# Editing a minibinder against a Methanocella enzyme

The target is a putative gamma-glutamylcyclotransferase from Methanocella, possibly a single domain of it. Its binding site spans helices, strands and loops, and mixes aromatic side chains with acidic and basic ones.

Target sequence: MFNTIFVYGTLRDPDVLSRLLRRVPPMKPARVEGYRKYFDHDAGYPMAIKEKGSVIEGALMTGIGSRDLSTLDDYEGVRKGLYKRITVQVLPAGSKTPVEAFMYVKGSSGDL

Starting 81-residue minibinder: MKLRPIRIRFRNDKGEINVKVHPFSNSKDFLIARARAVLKSIAEEEGSSNVEVEIEFNGKKREAKSVEEALRIVEELIESA

The two are predicted to dock like this:
């Protein structure tokens, strides 16, 4: 059982993936509509928020088992509310047919 | 023991960004990966020319004059904890 993740920030970095997963999973260019990427000056890294009409360019990362997914959730601080993992429709480069993937977006400690 | 946050103060001609990178787990590898990724992210956003980077971890302060040097220092400081 393998998951697909749309990545647009630090998880695109092979150095990060090697340290976390001990491999660099396959990635191919993709985009997600309805979200905007921005640099969060308090956190020092990119985040995504829902915004009608906006697009994020990134990549689809594949071959992610449940153990690896757990590791990525820890890296993204999901349990601490830094990011949250959602399901979105993603357009692979050169395709008109979206695929379902996970995506990390801005978490909100205030949305508890 | 329990890992502490690492603080990065990045300064160049355009301004200064000061962030605290939290370890979310007690893994040195996770903190190194995150701190290095944050530093690269800041450099991409602000530019990597004429930078001064101060890194503070466990009461030690180190300074770097390049992004490459700062990336090395982040790893050195956390590994030696």
């Amino acid at each position: 059982m393998f998951n697909t993740i749309f990545v647009y920030g630090t998880l695109r970095d092979p150095d990060v993936l090697s340290r976390l997963l001990r491999r660099v999973p396959p990635m191919k260019p993709a985009r997600v509509e309805g979200y905007r990427k921005y640099f969060d000056h308090d956190a020092g890294y990119p985040m995504a928020i829902k915004e009608k009409g906006s697009v994020i360019e990134g990549a689809l990362m594949t071959g992610i088992g449940s153990r690896d997914l757990s590791t990525l959730d820890d890296y993204e601080g999901v349990r601490k509310g830094l990011y949250k993992r959602i399901t979105v429709q993603v357009l692979p480069a050169g395709s008109k047919t979206p695929v379902e993937a996970f995506m990390y977006v801005k978490g909100s400690s205030g949305d508890l | 023991m329990k890992l502490r946050p690492i603080r990065i103060r990045f300064r160049n001609d355009k301004g200064e960004i000061n962030v605290k990178v939290h370890p979310f787990s007690n893994s040195k590898d996770f903190l190194i990966a995150r701190a290095r990724a944050v530093l690269k992210s800041i450099a991409e956003e602000e530019g990597s020319s004429n930078v001064e980077v101060e890194i503070e971890f466990n009461g030690k302060k180190r300074e770097a004059k390049s992004v490459e040097e700062a990336l090395r220092i982040v790893e050195e400081l956390i590994e030696s904890a």

All binding effects described here are estimated from modeled structures, and none has been tested experimentally.

The binder starts with its first helix against the site, supported by its second strand, a loop and its second helix. Edits always refer to the binder and are made on the working design, the best one so far.

Design 1. With F24L, S25V, F30I and A37G, predicted affinity increases sharply. In the binder's loop, L24 keeps target K80 but releases G77 and L82, while V25 gains packing against target D74. In the first helix, the smaller I30 and G37 only graze the target, and binder A33 shifts from target R19 to L20 and Y75. Less bulk may let the helix seat better, though no single edit can be credited. This becomes the working design.

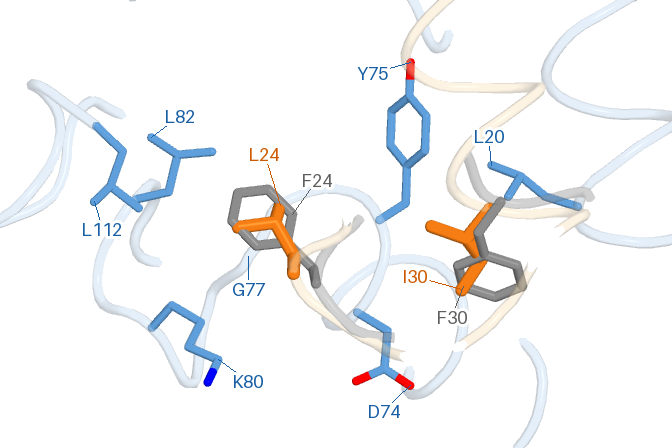
F24L and F30I near target L20, D74, Y75 and K80, with old side chains gray, new ones orange and target residues blue. Only one of the repeated predictions is pictured each time, with dashes for its possible hydrogen bonds; the discussion ignores those that don't recur across predictions.

Design 2. V19Y and R36Q leave predicted affinity about the same. On the strand, Y19 adds a hydrogen bond to the backbone of target H41, while helix position 36 loses its salt bridge to target D15. Binder R34 also loses its hydrogen bond to the backbone of target Y75. Gains and losses may cancel, and neither edit is kept.

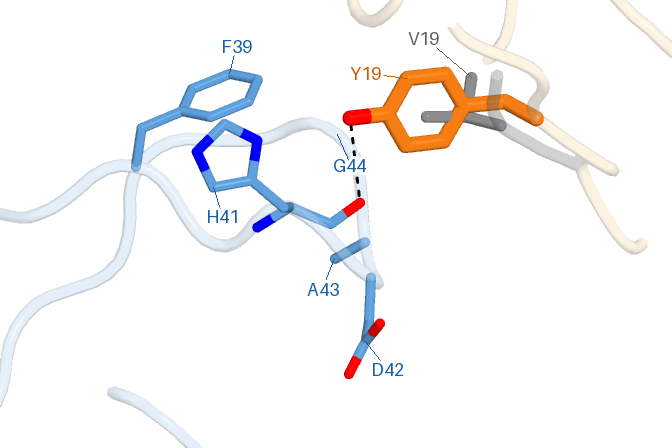
V19Y beside target H41, A43 and G44.

Design 3. V21I, G37Q, I42L and E76K make a far poorer predicted binder. Binder positions 21 and 76 have no steady target contact. Q37 presses against target T10, D13 and V16, and position 42 trades target G44 for F39. Glutamine may crowd a spot where glycine lets the helix approach closely.

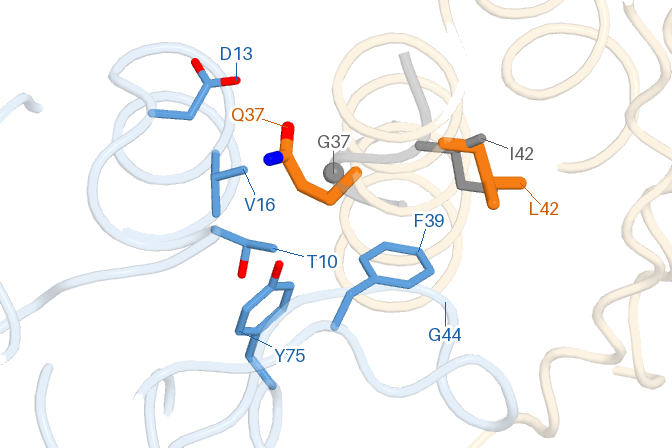
G37Q and I42L with target T10, D13, V16, F39 and G44.

Design 4. Carrying V25R, D29N, R36Y and S41R, this design greatly underperforms in silico. Binder R25 gains a salt bridge to target D74 but sits near the like charge of target R79. Positions 29 and 36 lose their salt bridges, and R41 leaves target Y45 for T10 and F39. Both charge and bulk could contribute.

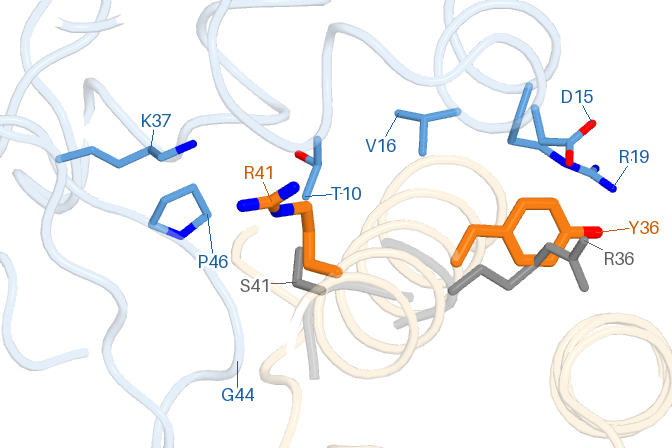
S41R and R36Y near target T10, D15, R19 and P46.

Design 5. After R34Y and E45K, predicted affinity decreases steeply. Binder Y34 lies against target Y45 and Y75 but lacks arginine's charge and its hydrogen bond to the Y75 backbone. Position 45 still touches target F39, now with the opposite charge. Either edit could be responsible.

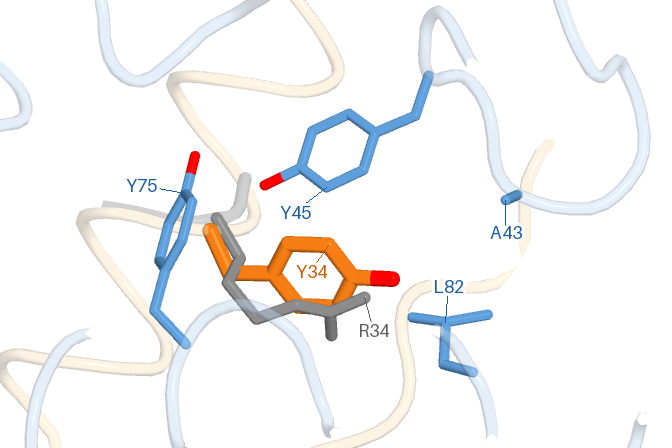
R34Y beside target Y45 and Y75.

Design 6. V19A, R36E, K40R and I42V give a comparable predicted binder. E36 exchanges a salt bridge with target D15 for one with R19, and binder R40 still pairs with target D13 and D15. Binder V42 keeps target G44, while A19 only brushes the surface. The interface seems to accommodate these edits, but none carries forward.

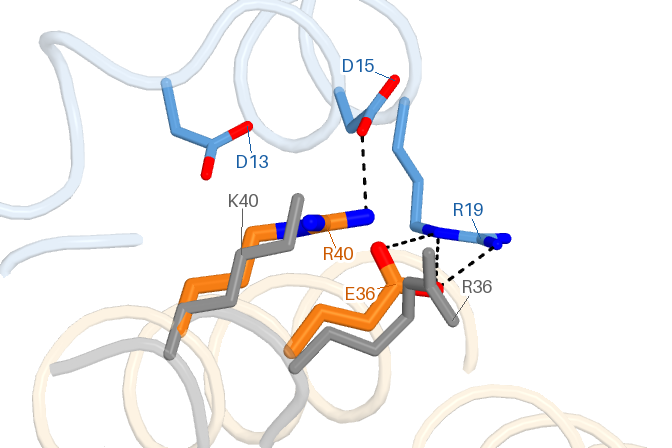
K40R and R36E with target D13, D15 and R19.

Design 7. With D29Q and E75D, the design performs about equally in silico. Position 29 swaps a salt bridge to target R22 for a hydrogen bond to the backbone of target R19. On the binder's second helix, the shorter D75 still pairs with that same R19. The working design stays.

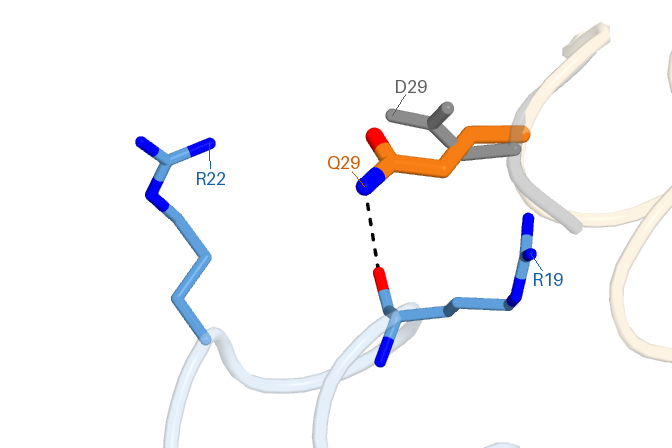
D29Q near target R19 and R22.

Design 8. R34I, V38L, S41V and I42M yield a much poorer predicted binder. Binder I34 cannot form the side-chain hydrogen bond to target Y75, L38 and M42 lose target G44, and V41 moves from target Y45 to P46. A greasier helix face apparently cannot substitute for matching shape and polarity.

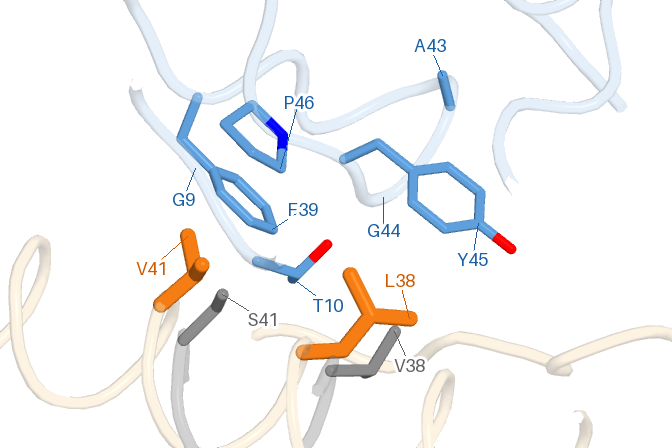
V38L and S41V against target G44, Y45 and P46.

Design 9. R34E and E75D decrease predicted affinity greatly. Binder E34 still touches target Y75, but loses the backbone hydrogen bond and brings negative charge toward target D74 and E76. Because E75D keeps its salt bridge and is tolerated in design 7, the charge reversal at 34 is the likely cause.

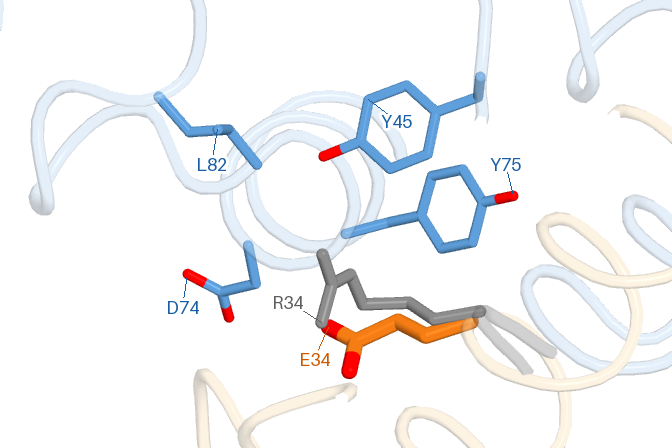
R34E near target Y45, D74 and Y75.

Design 10. The combination of L24E, S41M, E45V and E75Q underperforms in silico by a wide margin. Binder E24 leaves target K80 for G77 and L82, and M41 leaves target Y45 for G9, T10 and P46. Binder V45 retains target F39, while Q75 holds target R19 by a hydrogen bond instead of a salt bridge. The individual costs cannot be separated.

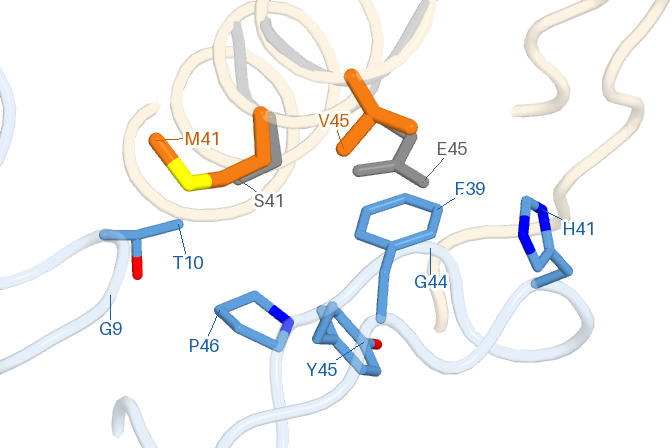
S41M and E45V with target T10, F39, Y45 and P46.

Design 11. L24E, R34K, K40E and E75R produce a far poorer predicted binder. The model cannot place it reliably, so its contacts are unknown. Previously, binder K40 pairs with target D13 and D15, and binder E75 with target R19. Reversing both charges plausibly turns attraction into repulsion.

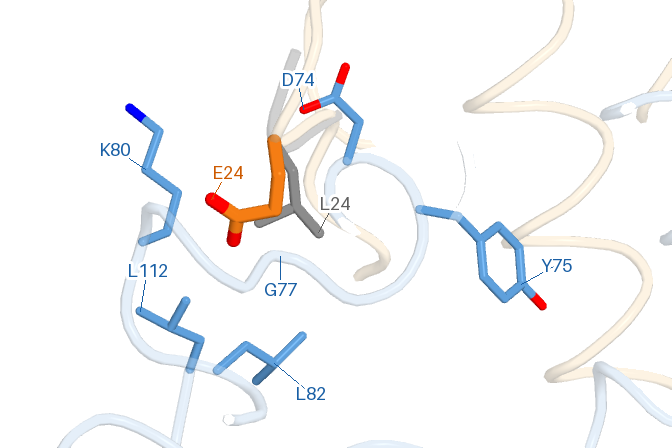
L24E, overlaid on the working design's pose, near target G77, K80 and L82.

Design 12. With A33V, V38T, K40R and S41A, predicted affinity decreases sharply. Binder V33 touches more of the target, adding V16 and R19, but T38 and A41 both lose target Y45. Since K40R is tolerated in design 6, crowding at 33 or lost tyrosine packing seems the likelier explanation.

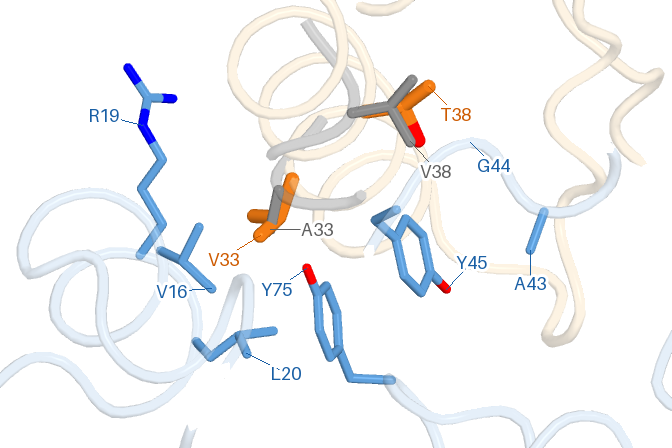
A33V and V38T among target V16, L20, G44, Y45 and Y75.

Design 13. R34K and L71I make a better predicted binder. K34 preserves the hydrogen bond to the backbone of target Y75 and forms a salt bridge with target E76, which arginine makes in the starting design but not steadily after design 1. Binder position 71 has no steady target contact, so lysine is the likelier contributor, although an effect on the binder's fold is possible. Both edits enter the working design.

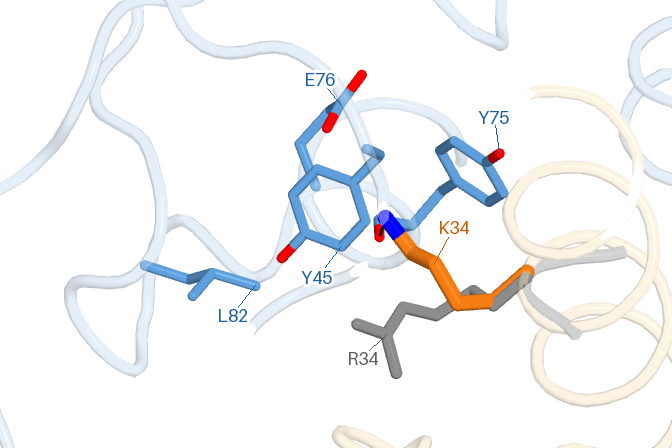
R34K beside target Y45, Y75 and E76.

Design 14. With V19Q, V25T, I42L and E45M, the design heavily underperforms the new working design in silico. Binder Q19 bonds to the backbone of target H41, and T25 and M45 keep their partners. However, binder L42 loses target F39 and G44, and binder I17 loses target F39 and H41. One hydrogen bond may not repay that lost packing.

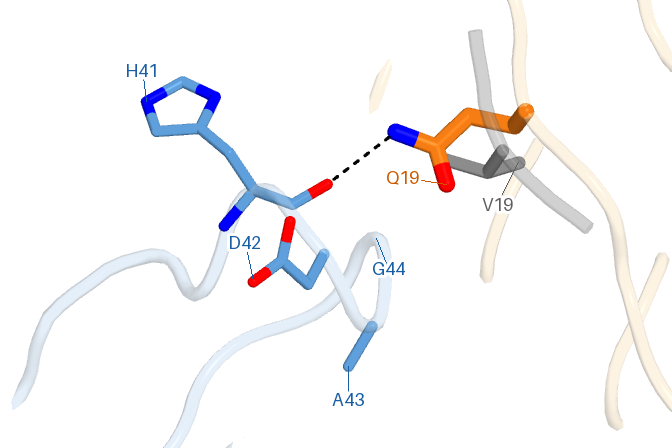
V19Q near target H41, D42 and A43.

Design 15. I32V and V38P bring a large decrease in predicted affinity. Binder V32 still touches target R19, while P38 keeps target Y45 but loses G44. Proline lacks the backbone amide hydrogen that a helix needs, so it probably distorts the main binding helix.

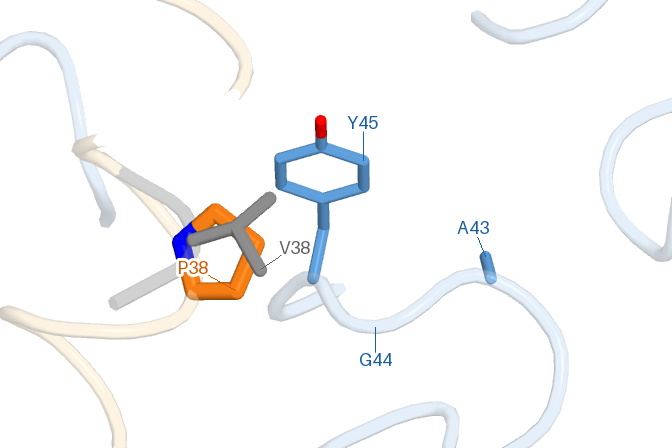
V38P against target A43, G44 and Y45.

Design 16. L24P, I42V, E63I and I71A leave predicted affinity essentially unchanged. Binder P24 moves to target Y75, while the backbone of binder P23 picks up target K80. V42 retains target G44, and binder positions 63 and 71 make no steady target contact. The loop appears adaptable, but these edits are not kept.

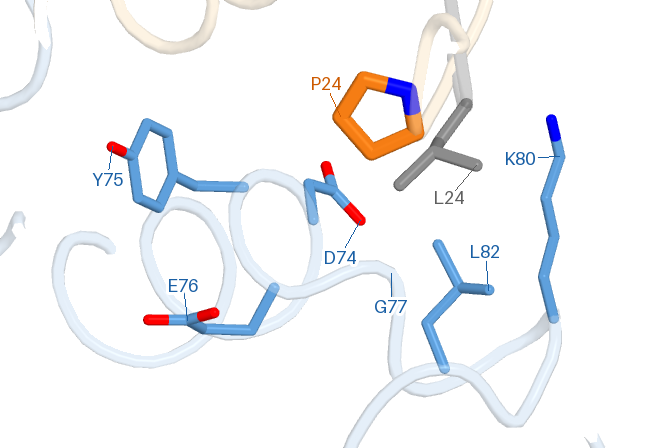
L24P near target Y75, G77 and K80.

The best overall is design 13, a far better predicted binder than the start. It carries F24L, S25V, F30I, R34K, A37G and L71I.

Final sequence: MKLRPIRIRFRNDKGEINVKVHPLVNSKDILIAKARGVLKSIAEEEGSSNVEVEIEFNGKKREAKSVEEAIRIVEELIESA

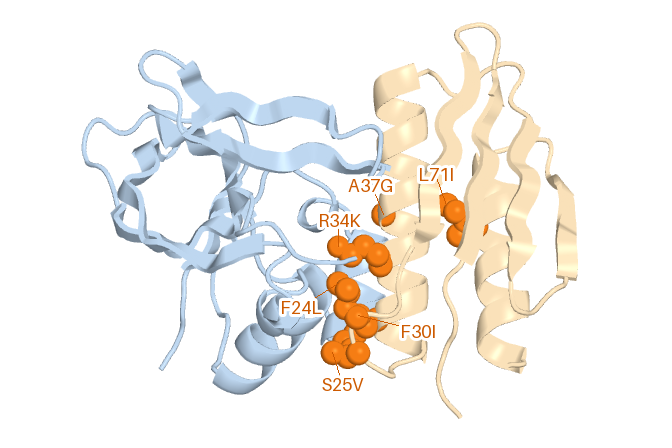
The final complex, with the target pale blue, the binder pale orange and side chains that differ from the start as orange spheres.

The predictions favor a first helix with compact side chains facing the target: I30 and A33 against target L20 and Y75, glycine at 37, V38 and S41 against target Y45, and isoleucine or valine at 42 against target G44. Alongside it, binder I17 covers target F39 and H41, and binder V25 meets target D74. Most of these preferences are inferred from grouped edits.

They also favor complementary charges: a positive residue at binder 34, with lysine reaching target E76 in the best design, another at 40 for target D13, and an acid at 75 for target R19. Binder positions 19, 24, 29 and 36 accept some variety. Avoid reversing those key charges, enlarging the helix's small residues or putting proline in its middle.